Student: A phenylalanine juts from a helix at our site on a putative acyl-CoA-binding protein from Neoptera. How does a nanobody fit against it?

The target: MHVITLKEKFRWAAENVKNLKEKPNEDELLEIYALYKQAEFGDCNNPQPNFLDFIGIAKWLSWNSKKGLPSENAMEEYIKHTEAIVKKYGLKE

The starting nanobody, numbered sequentially: EVQLVESGGGLVQAGGSLRLSCVASGITFSDSFVAWYRQPPGNERDWVATILHSRLYYADSVKGRFTVSRDNAKNTLYLQMNSLEPEDTATYYCWDAKNRIWGQGTLVTVSS

Predicted complex (target, then binder):
Amino acid sequence: MHVITLKEKFRWAAENVKNLKEKPNEDELLEIYALYKQAEFGDCNNPQPNFLDFIGIAKWLSWNSKKGLPSENAMEEYIKHTEAIVKKYGLKE
Amino acid sequence: EVQLVESGGGLVQAGGSLRLSCVASGITFSDSFVAWYRQPPGNERDWVATILHSRLYYADSVKGRFTVSRDNAKNTLYLQMNSLEPEDTATYYCWDAKNRIWGQGTLVTVSS
Repeated sequence: MHVITLKEKFRWAAENVKNLKEKPNEDELLEIYALYKQAEFGDCNNPQPNFLDFIGIAKWLSWNSKKGLPSENAMEEYIKHTEAIVKKYGLKE
Repeated sequence: EVQLVESGGGLVQAGGSLRLSCVASGITFSDSFVAWYRQPPGNERDWVATILHSRLYYADSVKGRFTVSRDNAKNTLYLQMNSLEPEDTATYYCWDAKNRIWGQGTLVTVSS
């Protein structure tokens, strides 16, 4: 009997967000981006991007806001948010 | 025409509070990346705070003292500044990333 691990649920959640019927809003995308980066790479150590790089700043701010969140907790939050996103937007058939 | 107008600046003593406003026309803040920047006398423009959709972000130098917010009904962005220090003296600018425009600025002077 195979028990599904946290890492397997995390990877499955990441695949599901690629197959949504509609694109999530930017808040939803930034949140799951930040949690994914925190889960995979830990705390953001990159310097803040140039203030004219708006997409880069948004990503940096989002990831940096997760500083101190342990990887397993980031995976759990990622799964929670992606499940809500899948419920809201639906998966492609 | 897209226009941002800041107001609410003035002279305040250290430890005091001030609330800045930025009124937008030609856009709505509800779908914009908007921020406050400040330019101290003789220095470069520094980032202060950002609203990105529903998320709020602050520079380390102002965390816990400044609060950014908005009122969609008035199409207005606010910066509440508490526990002001002389180092907060600057011209404060509202920035809209979508249209790449600045306001004209409002001067805040904090005296000791």

Tutor: It begins without a reliable pose. All structures and binding verdicts here are predictions from modeled interfaces, not measurements.

Student: What does F33→G do in the binder's CDR1?

Tutor: It is inferior by the score. Removing the aromatic ring leaves the pose unresolved, so contacts offer no explanation.

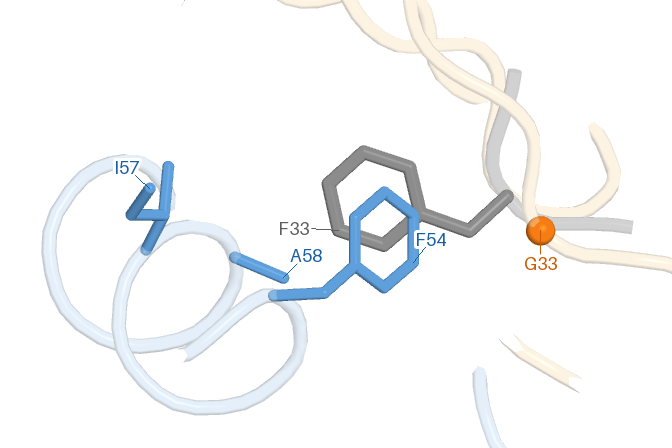
F33→G near target F54, I57 and A58, with the old side chain gray, the new orange and the target blue. Only one of the repeated predictions is pictured each time, with dashes for its possible hydrogen bonds; the text counts only contacts that most of the models share.

Student: And R55→T, in CDR2?

Tutor: That is also inferior to the start by the score. A short, neutral side chain replaces a long, positive one, and no dependable pose emerges.

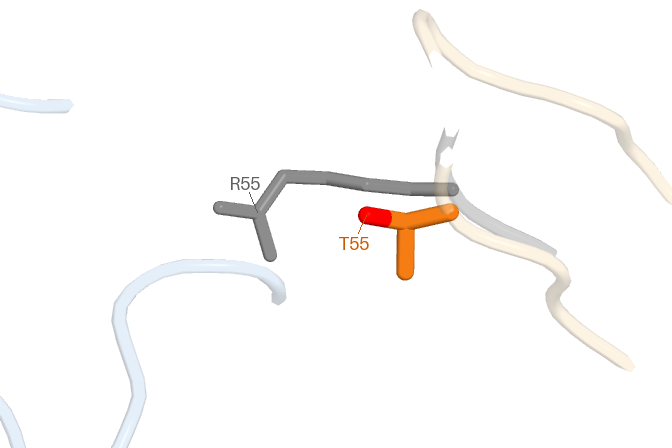
R55→T, with no target residue close enough to draw.

Student: What about R55→E/A97→E, reaching into CDR3?

Tutor: The pair is predicted to destabilize the complex. It adds two negative charges, but with placement still uncertain, I cannot identify their partners.

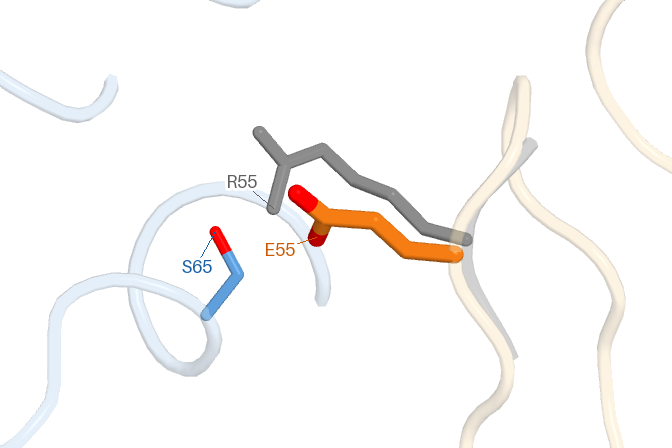
R55→E with target S65.

Student: How does F33→M/R55→K fare?

Tutor: It is far superior by the score and becomes the current lead. A pose now emerges: binder M33 rests against target F54 and I57, while binder K55 forms a salt bridge with target E31. Flexible methionine may fit where a rigid ring cannot. Arginine is positive too, so charge alone cannot explain the gain, and neither mutation earns separate credit.

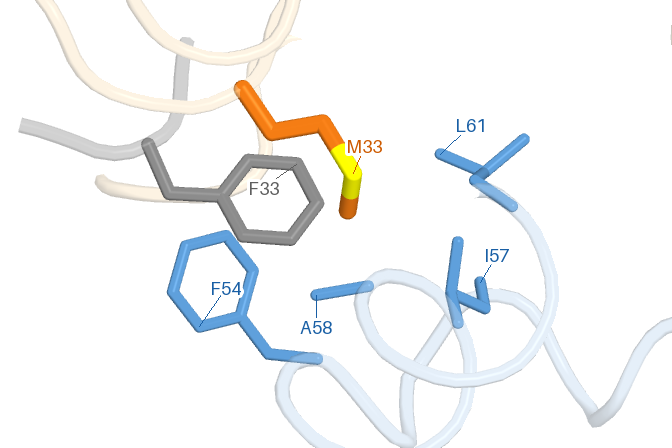
F33→M with target F54, I57, A58 and L61.

Student: Next, T50→M/L52→G/H53→N, all in CDR2?

Tutor: These are predicted to destabilize the complex greatly, and the pose becomes unreliable. In the current lead, binder T50 touches target L61, binder L52 covers target A58, and binder H53 hydrogen-bonds to target E26 and touches D27. Disturbing all three probably costs the loop its fit.

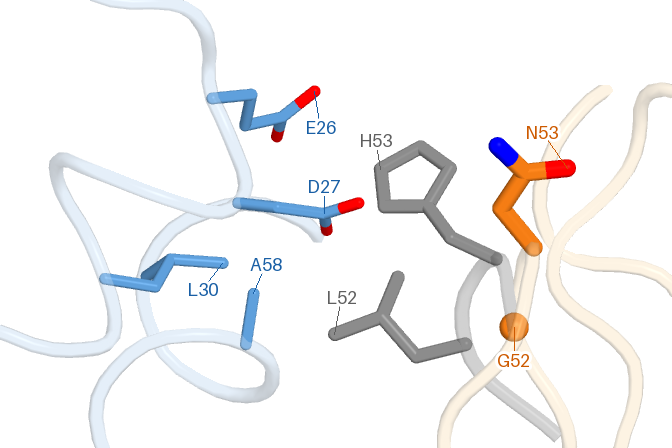
H53→N and L52→G with target E26, D27, L30 and A58.

Student: Suppose we take L52→F/Y57→I/R100→S?

Tutor: That design is far inferior by the score, with no settled pose. Phenylalanine may crowd target A58, and isoleucine may not replace the CDR2 tyrosine's ring against target L61 and S65. Binder R100, in CDR3, only grazes target L52 to begin with.

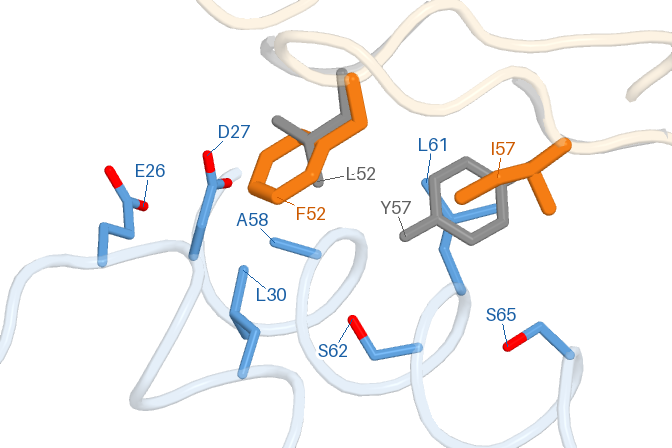
L52→F and Y57→I with target L30, A58, L61 and S65.

Student: And S32→R/Y57→W/W95→V?

Tutor: A large destabilization is predicted, and no trustworthy pose remains. In the current lead, CDR1's S32 meets target F54, and CDR3's W95 covers target F51 and L52. Valine offers much less nonpolar surface, while the bulkier residues at 32 and 57 may not fit.

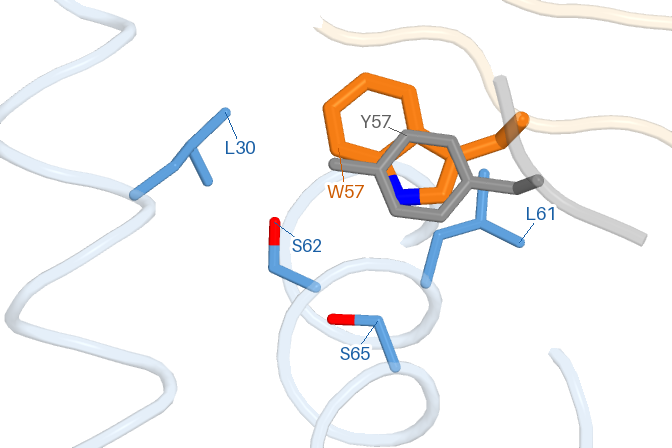
Y57→W with target L30, L61, S62 and S65.

Student: What happens with Y57→F/A97→V/R100→L?

Tutor: By the score, it is inferior to the current lead. Binder F57 still meets target L61 and S65, V97 meets target F54 as alanine does, and L100 still just brushes target L52. The extra hydrophobicity finds no new partners, and a salt bridge from binder D60 to target K67 disappears, which may contribute.

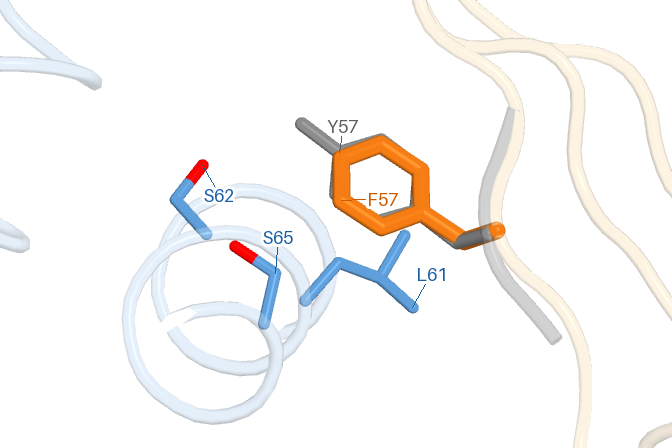
Y57→F with target L61, S62 and S65.

Student: How about T50→K/A97→L?

Tutor: The prediction is a sharply destabilized complex, without a convincing pose. Binder T50 and A97 are small residues against target L61 and F54, respectively. Larger ones may crowd those spots, and lysine puts charge beside a nonpolar surface.

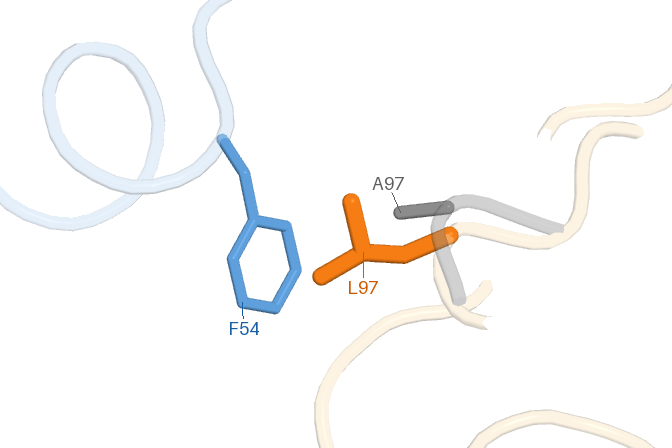
A97→L with target F54.

Student: And K55→Y/Y57→A?

Tutor: It is far inferior by the score, and placement becomes uncertain. The binder gives up both the charge that pairs with target E31 and the ring lying on target L61 and S65. Either loss could matter.

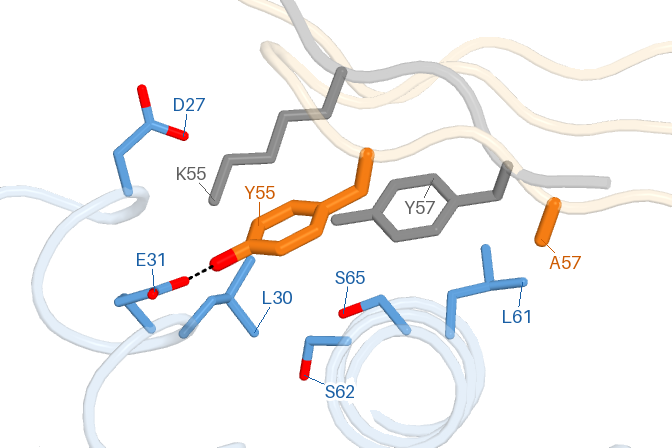
K55→Y and Y57→A with target E31, L61 and S65.

Student: What of S32→L/H53→R/Y57→F?

Tutor: Together they are predicted to destabilize the complex substantially. Binder L32 loses serine's contact with target F54. R53 keeps target D27 but loses the hydrogen bond to E26, and F57 touches target L61 and S62 instead of L61 and S65. Binder Y37 gains target F51, but W95 leaves target L52, suggesting a shifted fit.

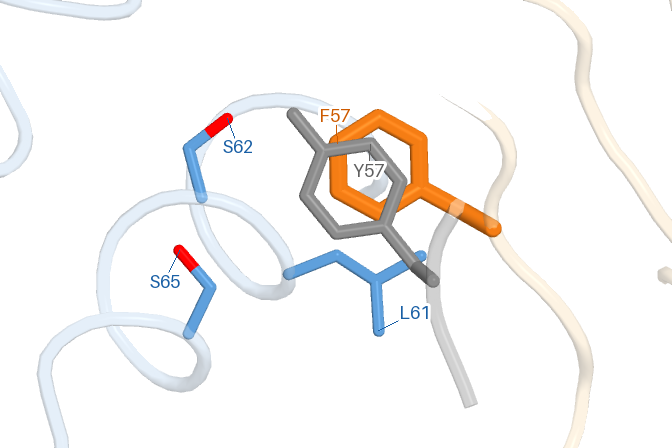
Y57→F with target L61, S62 and S65.

Student: Then M33→Q/Y57→F/W95→E?

Tutor: This design is inferior by the score. Binder Q33 touches target F54 and hydrogen-bonds to its backbone, but loses target I57. F57 keeps tyrosine's partners, while E95 scarcely reaches target F51. Hydrogen bonds to target Q48 and E26 vanish, as does packing on W60, and binder K55 nears the like-charged target K66. New contacts with target F51 and L30 apparently cannot compensate.

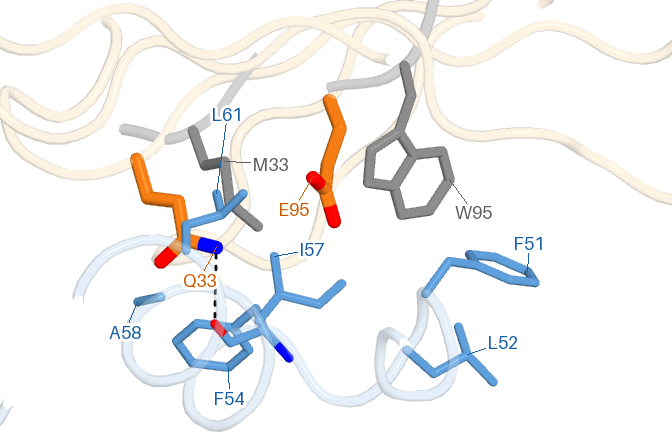
M33→Q and W95→E with target F51, L52, F54 and I57.

Student: What does V34→N alone do in CDR1?

Tutor: It is predicted to destabilize the complex. Neither residue keeps a steady hold on the target, so contacts do not explain it. Valine may support the binder's own fold.

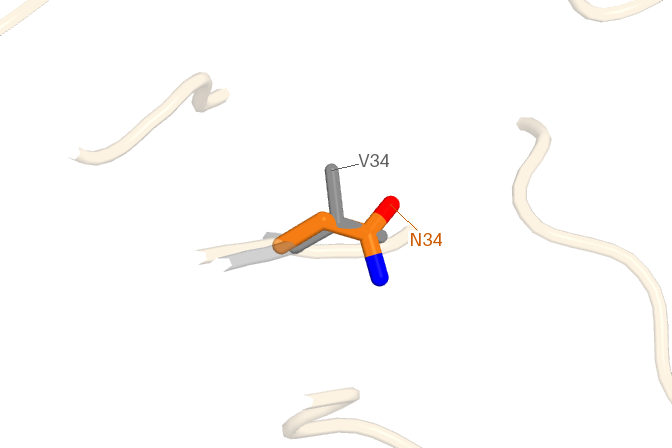
V34→N, with no target residue close enough to draw.

Student: And D31→K/L56→I/K98→G, one in each CDR?

Tutor: This is superior by the score and becomes the current lead. None of the old residues consistently contacts the target, and among the new ones only G98 brushes target F54. Elsewhere, binder S54 gains a hydrogen bond to target D27, H53 adds packing on target E26, and Y57 reaches target S62. The benefit may be indirect, through loop positioning, and no single mutation can claim it.

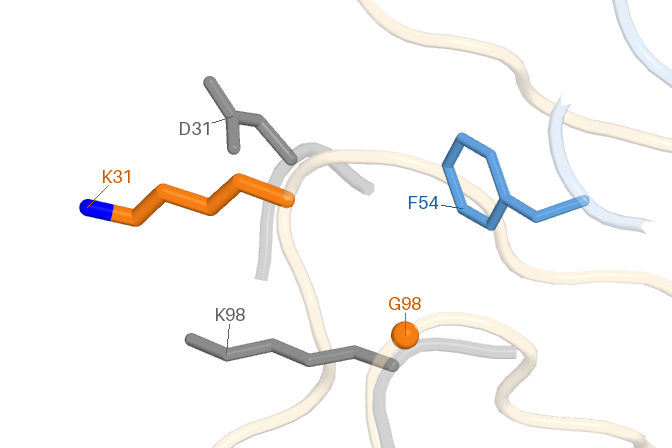
K98→G and D31→K with target F54.

Student: Where does S32→M/L52→E/Y57→N leave us?

Tutor: Far inferior by the score, and in a different pose. Binder M32 leaves target F54 and merely skims other residues. E52 trades packing on target A58 for a hydrogen bond to target S62, but sits near negative target E31. N57 retains only target S65. Lost nonpolar contact and charge repulsion are plausible causes.

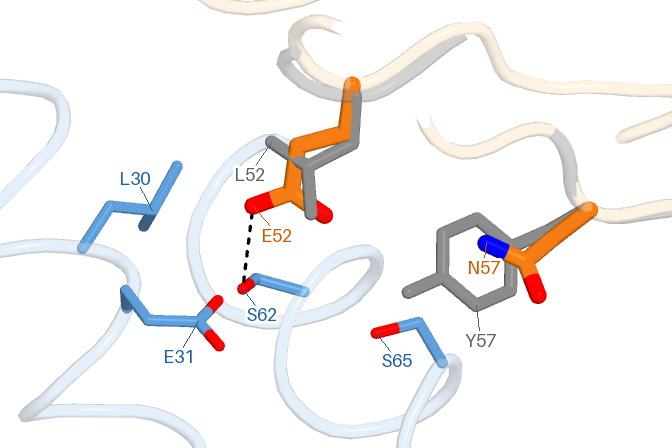
L52→E and Y57→N with target L30, E31, S62 and S65.

Student: What about H53→Y?

Tutor: It is predicted to stabilize the complex greatly and becomes the current lead. Tyrosine gives up histidine's hydrogen bond to target E26 and its contact with D27, packing instead against target E26 and L30. Binder S54 adds a backbone hydrogen bond to target D27, and framework Y37 exchanges a hydrogen bond to target Q48 for contact with F51. This mutation stands alone, so it earns the credit, probably because its larger ring covers the helix better.

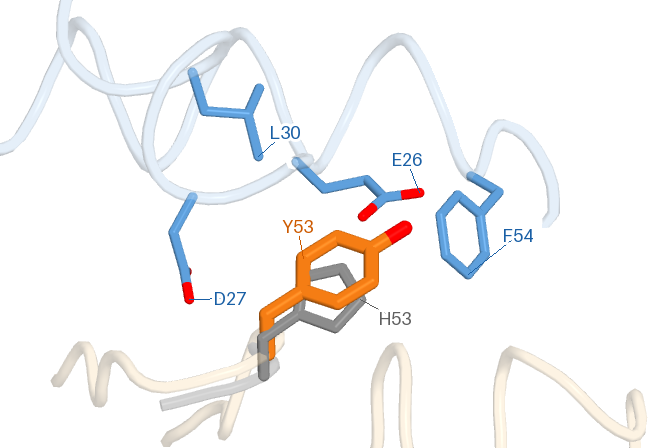
H53→Y with target E26, D27, L30 and F54.

Student: Which design is best overall?

Tutor: The one carrying D31→K/F33→M/H53→Y/R55→K/L56→I/K98→G. It is far superior to the start by the score, with a confidently modeled interface.

Its sequence: EVQLVESGGGLVQAGGSLRLSCVASGITFSKSMVAWYRQPPGNERDWVATILYSKIYYADSVKGRFTVSRDNAKNTLYLQMNSLEPEDTATYYCWDAGNRIWGQGTLVTVSS

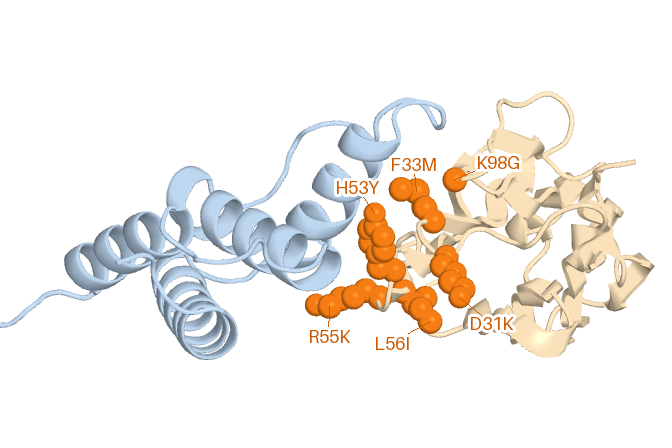
The final complex, with the target pale blue, the binder pale orange and side chains differing from the start as orange spheres.

Student: So what does this target want?

Tutor: The predictions favor nonpolar cover with a polar rim. Around target F54, they favor methionine at binder 33, which also reaches target I57 and A58, flanked by small residues at 32 and 97. Binder W95, Y37 and W102 gather on target F51, while binder W47, T50 and Y57 cover target L61. Leucine at binder 52 and tyrosine at 53 suit target L30. At the rim, binder S54 hydrogen-bonds to target D27, and binder K55 pairs with target E31, though target K66 lies close.

They disfavor a polar replacement for binder V34. With less certainty, since these mutations come in groups, they also disfavor enlarging binder 32, 50 or 97, removing the rings at 57 or 95, and placing negative charge near target E31.